Student: The target is a Staphylococcaceae acetyltransferase: MILETNRLKLVPPAFTYVDTLFEIHHNPSNQKFNPKGPVESLEEFKASYLTEWIEHYKKYGFGYYVVILKEDYEPIGVCGLRYKDIKGETYLNIYYRIDSQKTKNGYVFEASTKVIEHVQELTNHQYKIVALTQEENIPSIKTAESLGLKRDSTFDNYQEQGNVYYFSE

The starting minibinder is: MSREELIQKRALLMFLDFLEYLEEDELDSMTEEEYEKMLEMEEAALNGEVKDFDEFLEAEVDMIERIYAYRLRR

This is the structural model for those sequences.
């Protein structure tokens, strides 16, 4: 199912976008705060990222969406929600990555707001939203805060040193 | 490259990637109507003659979701 905003189309994850999605995850400027660094190979991206995104979408009817500009149909990134278990509870984990040359246009906020609205309706508002990021990743933190998420310091450094967790409500 | 030329190139690349993703048993499982729609999309994309890219994108997403439903059930 395609989701639509004023400037964006949000489409299901598919291998038809693999080159764009790989480039975003391979480019060091997009992965500055990833402790494991950028994805090194197309094969790793396919096997460890894109395949899992597709499987989640197949199973649940929602997941991470490819973000497409309506202006020229350029694919510019990915934004979405997947189920994630944290400390024995189930959450909707929000994820967003766009081309570094497309930042500061409000696209992540526009896409995230639409995905949250859609998925919360599908799931009958049963699950809190969570964003997790490195504490040095100020842009990602500001995005989480703009979406109304709040830090819960009892989750600081859970599973990885420097991870911080932001939750709806 | 003009906006229109860029959009036609994106439609072509998107359709060619879809064909690479499609498996033989999925192709064999198509109805006559689905197959004819796919051929119509192919002809438009190959000739740079996609008239409505929103409709083209919707049709490709419908085909992708059909494939996902098929693979989930087998």
């Amino acid at each position: 199912m395609i989701l639509e905003t004023n400037r964006l189309k949000l489409v299901p994850p598919a291998f038809t976008y693999v080159d764009t999605l790989f480039e975003i995850h391979h480019n060091p400027s997009n992965q500055k705060f990833n402790p494991k660094g950028p994805v090194e190979s197309l094969e790793e991206f396919k096997a460890s990222y894109l395949t899992e995104w597709i499987e989640h979408y197949k199973k649940y009817g929602f997941g991470y969406y490819v973000v497409i500009l309506k202006e020229d149909y350029e694919p510019i990134g990915v934004c979405g929600l997947r189920y994630k278990d944290i400390k024995g509870e189930t959450y909707l984990n929000i994820y967003y990555r766009i081309d570094s040359q497309k930042t500061k246009n409000g696209y992540v906020f526009e896409a995230s707001t639409k995905v949250i609205e859609h998925v919360q309706e599908l799931t009958n508002h049963q699950y809190k939203i969570v964003a997790l990021t490195q504490e040095e990743n100020i842009p990602s933190i500001k995005t989480a805060e703009s979406l109304g998420l709040k830090r819960d310091s009892t989750f600081d450094n859970y599973q990885e040193q420097g991870n911080v967790y932001y939750f709806s409500e | 490259m003009s906006r229109e030329e860029l959009i036609q190139k994106r439609a072509l690349l998107m359709f060619l990637d879809f064909l690479e993703y499609l498996e033989e048993d999925e192709l064999d499982s198509m109805t006559e109507e689905e197959y004819e729609k796919m051929l119509e999309m192919e002809e438009a994309a190959l000739n740079g003659e996609v008239k409505d890219f929103d409709e083209f994108l919707e049709a490709e997403v419908d085909m992708i979701e059909r494939i996902y439903a098929y693979r989930l059930r087998r």

Tutor: All structures and outcomes here are computed; no binder was made or tested.

Student: In binder helix 4, Val61 contacts target Ile2, Val11 and Pro12, while Glu65 hydrogen-bonds to target Tyr57 and the Met1 backbone. Do V61I and E65L hurt or help binding?

Tutor: They hurt badly in the prediction, leaving no reliable pose. Leucine cannot make those hydrogen bonds, and isoleucine may crowd the site.

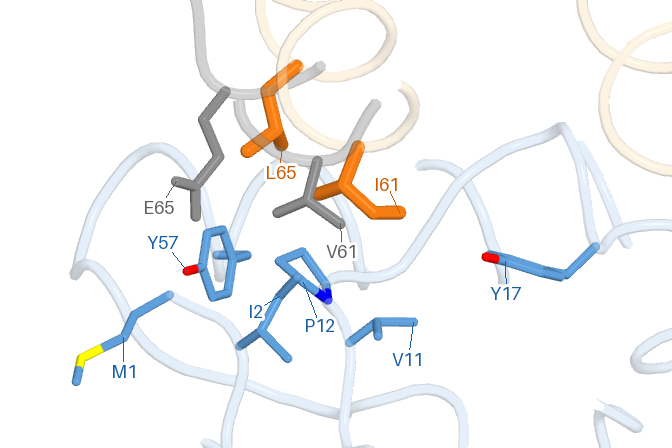
V61I and E65L near target Met1, Ile2, Val11, Pro12 and Tyr57, with old side chains gray, new ones orange and target residues blue. Each close-up shows one of several predicted models, with close polar atoms joined by dashes; a bond that most other predictions lack is treated as absent in the text.

Student: Binder Leu57 rests against target Ile2, Lys9 and Val11, and binder Ile64 against Ala14. Is L57F with I64L a gain, a loss or neutral?

Tutor: A large predicted loss, with no convincing placement. Reshaping two hydrophobic contacts together may disturb helix 4 in this design.

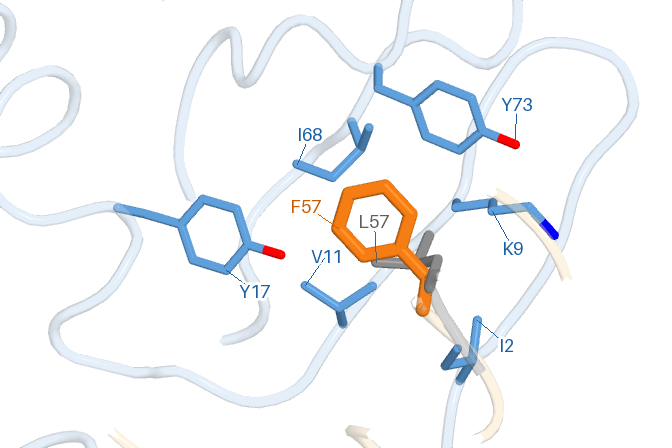
L57F near target Ile2, Lys9, Val11 and Tyr73.

Student: Arg3, in binder helix 1, hydrogen-bonds to the target's Glu71 backbone; binder Asn47 makes no lasting contact. Is R3K with N47K at least as good as the baseline?

Tutor: Yes, it roughly matches it in the prediction, but is not adopted. Lys3 keeps the bond and lies against target Glu71 and Asp72, so either positive side chain seems suited to this acidic loop. Lys47 stays uninvolved.

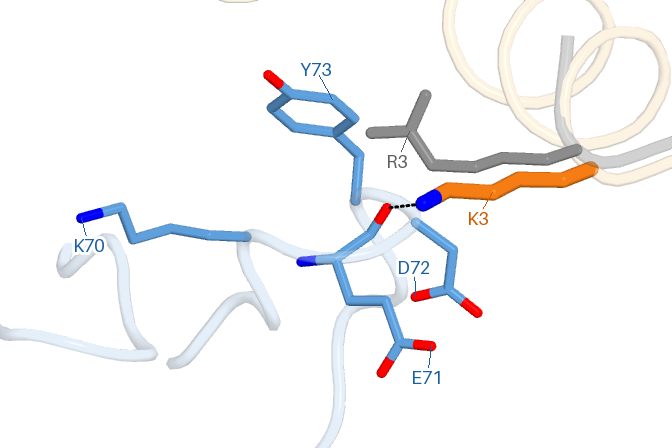
R3K beside target Glu71 and Asp72.

Student: Binder Tyr21 leans on target Phe15, and binder Glu58 grazes Ile2. Is binding lower or higher after Y21F and E58D?

Tutor: Lower, as modelled. Both contacts persist, and binder Leu72 even reaches target Lys58, so the contacts don't explain the drop.

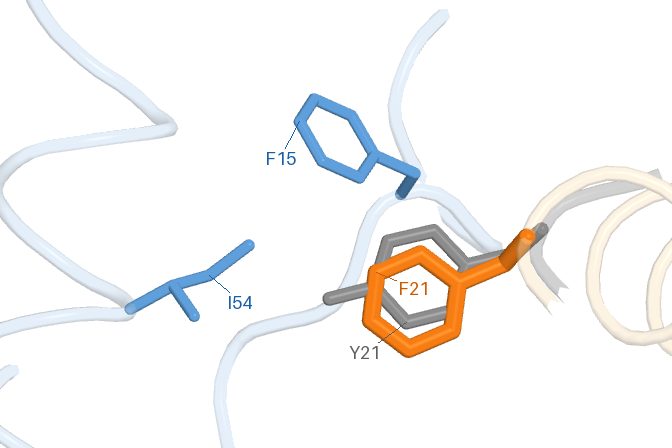
Y21F near target Phe15 and Ile54.

Student: Binder Met14 only brushes target Thr16 and Tyr17. Does M14S, together with E58M by target Ile2, hurt or help?

Tutor: It is predicted to hurt greatly, with no dependable pose. Such light contacts offer little explanation.

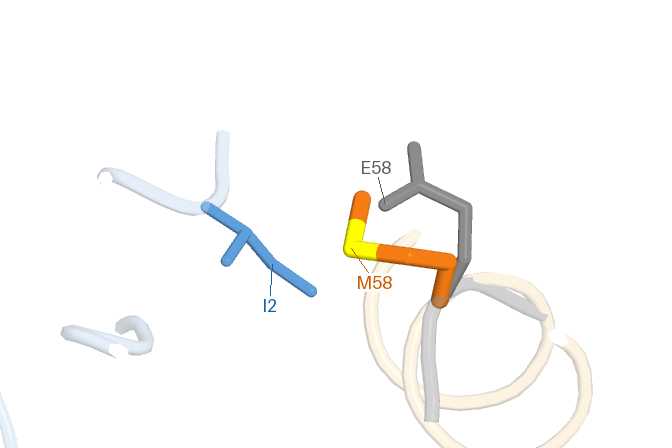
E58M near target Ile2, overlaid on the earlier design's pose.

Student: Binder Phe18 skims target Thr16. How would you label F18E combined with Y21F and E65D, at the Phe15 and Met1 contacts?

Tutor: A large computed loss, without a trustworthy pose. Aspartate may be too short for Glu65's hydrogen bonds, and a charge replacing Phe18 could unsettle the binder's fold.

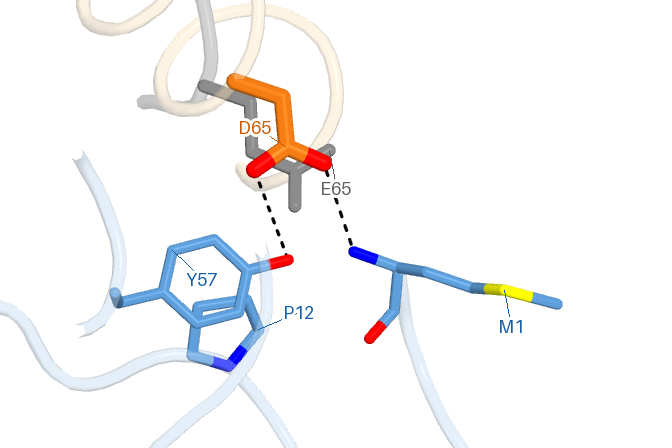
E65D near target Met1, Pro12 and Tyr57.

Student: Binder Asp17 touches target Thr16, and binder Leu57 still meets Ile2, Lys9 and Val11. Does D17E with L57I clear the baseline's bar?

Tutor: Yes, the prediction is about level, and the baseline stays. Ile57 shifts to target Tyr73, which binder Arg10 leaves. Glu17 keeps Thr16 but approaches target Asp19, while binder Glu58 nears target Glu4. These like charges may offset any benefit.

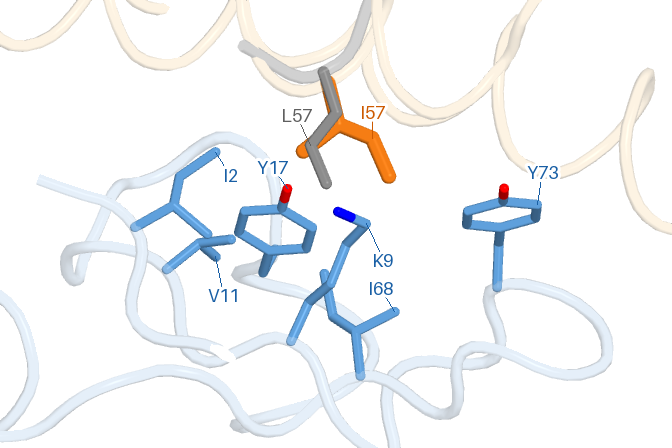
L57I near target Ile2, Lys9, Val11 and Tyr73.

Student: Is binding lower or higher with R3A, V61I and E65V, at the contacts with target Glu71, Val11 and Met1?

Tutor: Far lower in the prediction, and no pose is credible. Alanine and valine both give up side-chain hydrogen bonds, a plausible cause, though Ile61 could contribute.

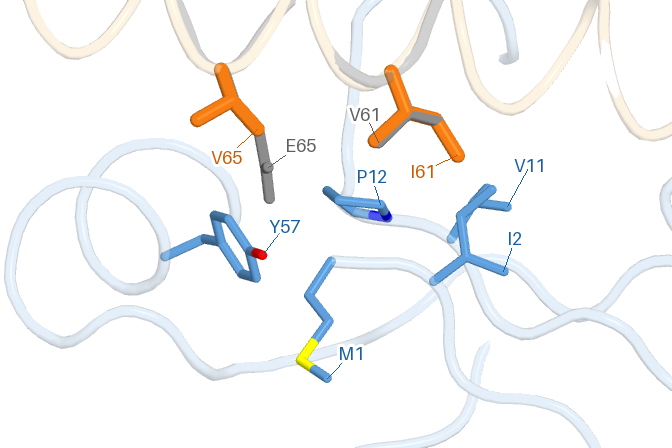
E65V and V61I near target Met1, Val11, Pro12 and Tyr57, overlaid on the earlier design's pose.

Student: Does combining R3K, L57F and I64L, facing target Glu71, Val11 and Ala14 respectively, hurt or help?

Tutor: It hurts severely as modelled, again without a reliable pose. Lys3 was tolerated earlier, which points to the helix 4 pair.

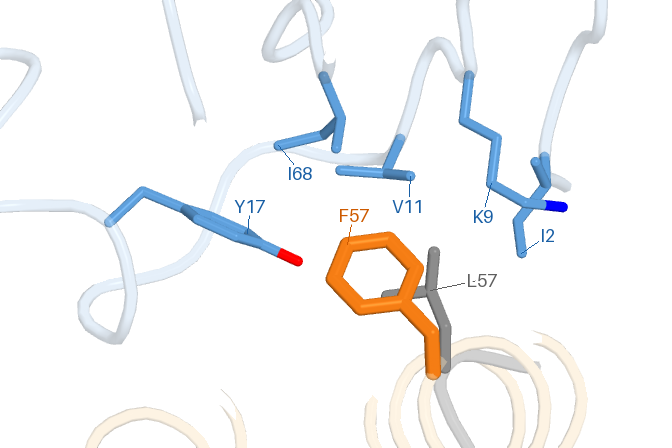
L57F near target Ile2, Lys9 and Val11.

Student: Binder Ala11 and Lys37 have no stable target partners, while Tyr21 meets target Phe15. Gain, loss or neutral for A11V, Y21T and K37E?

Tutor: A large predicted loss, with the placement uncertain. Threonine may be too small to cover Phe15, though the other mutations could affect folding.

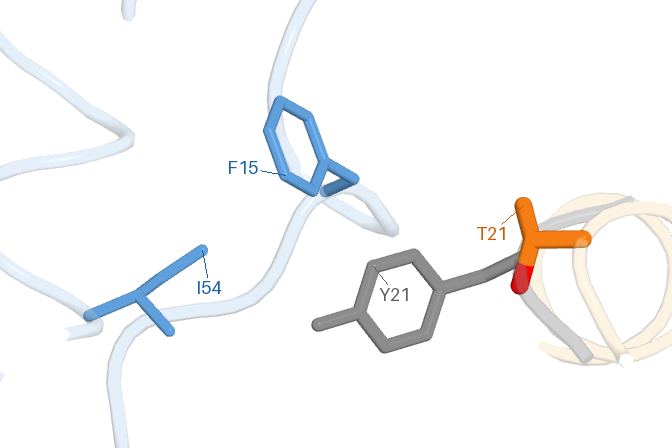
Y21T near target Phe15 and Ile54, overlaid on the earlier design's pose.

Student: Binder Asp54 forms a salt bridge with target Lys9 and a hydrogen bond with Tyr73. Does D54E, with R3K and D17N at the Glu71 and Thr16 contacts, reach the baseline?

Tutor: Yes, it is predicted to surpass it, and becomes the baseline. Glu54 keeps the salt bridge and lies along target Lys9, though it loses the Tyr73 bond and nears Glu4. Lys3 retains its bond, Asn17 gains one to the Thr16 backbone, and binder Glu60 reaches Thr16. Removing a negative charge near target Asp19 may help, but no mutation is isolated.

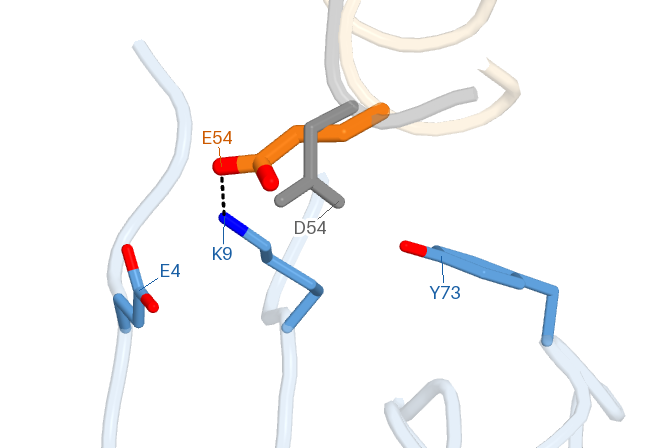
D54E near target Glu4, Lys9 and Tyr73.

Student: The binder's own Lys9 has no steady partner, and its Leu57 now contacts target Lys9, Val11 and Ile68. Is binding lower or higher after K9E and L57F?

Tutor: Higher, as predicted, and both are carried forward. Phe57 settles against target Tyr73, binder Glu54 gains a backbone hydrogen bond to that tyrosine, and binder Met14 rests on Thr16 and Pro75. Glu9 stays out of contact. Aromatic packing may help, but the earlier Phe57 losses, with Leu64 on the starting design, suggest that context matters.

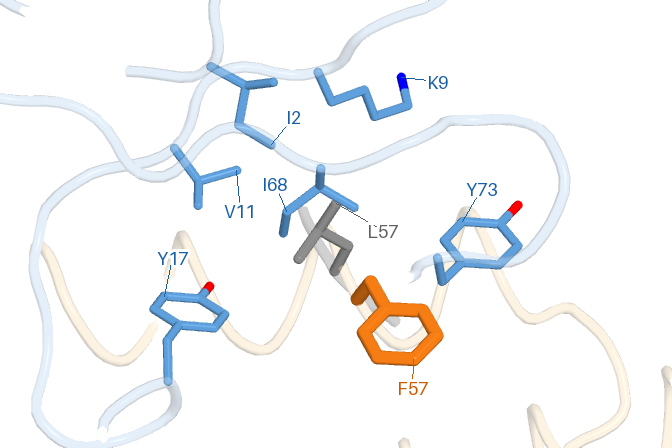
L57F near target Lys9, Val11, Ile68 and Tyr73.

Student: Binder Glu65 still bonds to target Met1 and Tyr57, and binder Tyr70 makes no regular contact. Do E65L and Y70L hurt or help?

Tutor: They hurt predicted binding. Leu65 touches target Pro12 and Tyr57 but loses both hydrogen bonds, probably the main cost. Binder Tyr68 also slips off Tyr57, while Leu70 contacts nothing steadily.

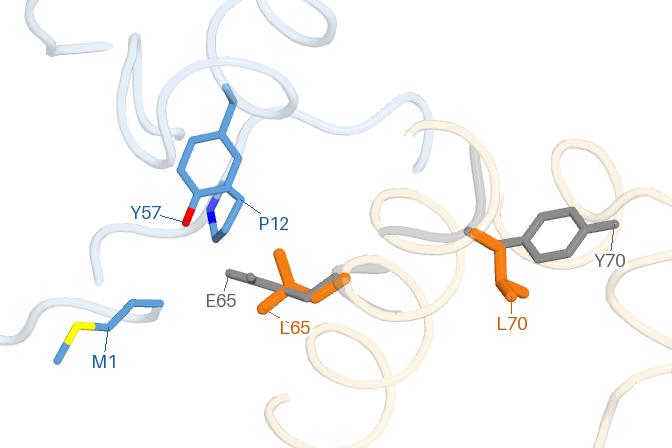
E65L and Y70L, with target Met1, Pro12 and Tyr57.

Student: Binder Phe53 lies against target Tyr73; binder Glu32 and Lys51 lack lasting contacts. What label fits E32D, K51D and F53A?

Tutor: A predicted loss. Ala53 still touches Tyr73 but presumably covers less of its ring. Neither aspartate engages the target, though added negative charge may also matter.

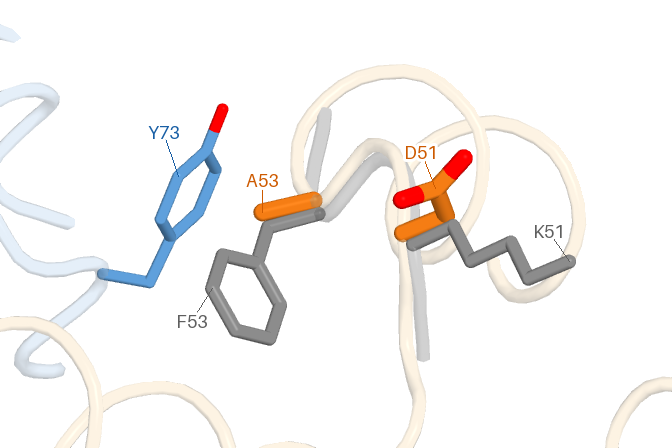
F53A and K51D, with target Tyr73.

Student: Binder Met14 contacts target Thr16, Tyr17 and Pro75, and binder Ile64 contacts Ala14, Thr16 and Tyr17. Does M14T with I64L meet the bar?

Tutor: Yes, it about matches the baseline in the prediction, without replacing it. Thr14 keeps only Tyr17, while Leu64 keeps Ala14 and Thr16, so some packing here appears dispensable.

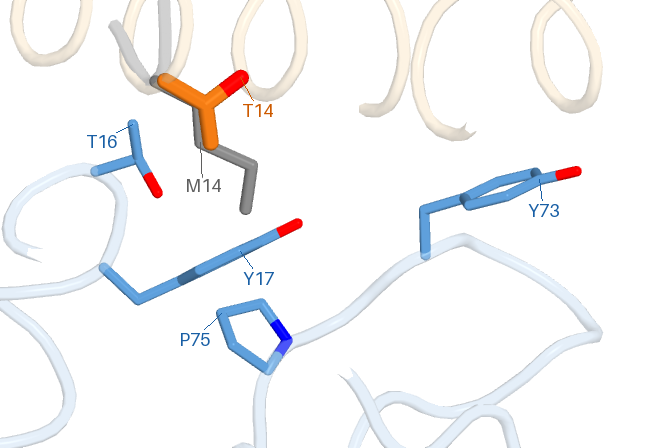
M14T near target Thr16, Tyr17 and Pro75.

Student: Which design is best overall?

Tutor: The one carrying R3K, K9E, D17N, D54E and L57F, predicted to bind far better than the start: MSKEELIQERALLMFLNFLEYLEEDELDSMTEEEYEKMLEMEEAALNGEVKDFEEFFEAEVDMIERIYAYRLRR

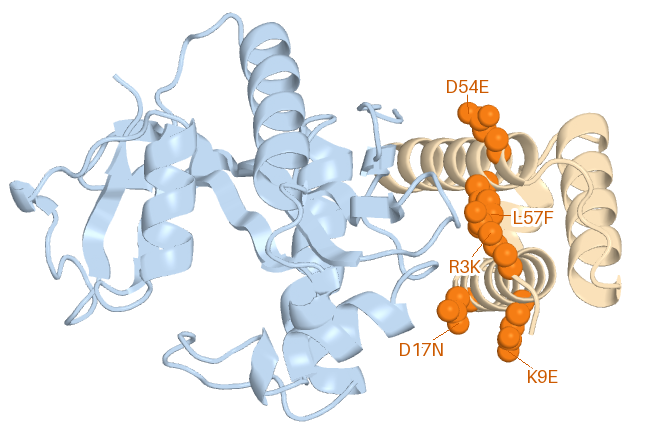
The final complex, with the target pale blue, the binder pale orange and changed side chains as orange spheres.

Student: What does this target want from a binder?

Tutor: On helix 1, the predictions favor positive Lys3 and Arg10 against the target's acidic Glu71–Glu74 loop, neutral Asn17 bonding to target Thr16 and Asp19, and tyrosine at 21 against Phe15. On helix 4, they favor aromatic Phe53 and Phe57 at target Tyr73, Glu54 and Glu58 pairing with target Lys9, and compact Val61 against Ile2, Val11 and Pro12. Further along, they favor isoleucine or, depending on context, leucine at 64, Glu65 bonding to target Met1 and Tyr57, and Tyr68 bonding to the Pro13 backbone.

They argue against replacing Glu65, shrinking the rings at 21 or 53, or pairing Phe57 with Leu64 on the starting design. Because the mutations came in groups, single-position preferences remain inferences.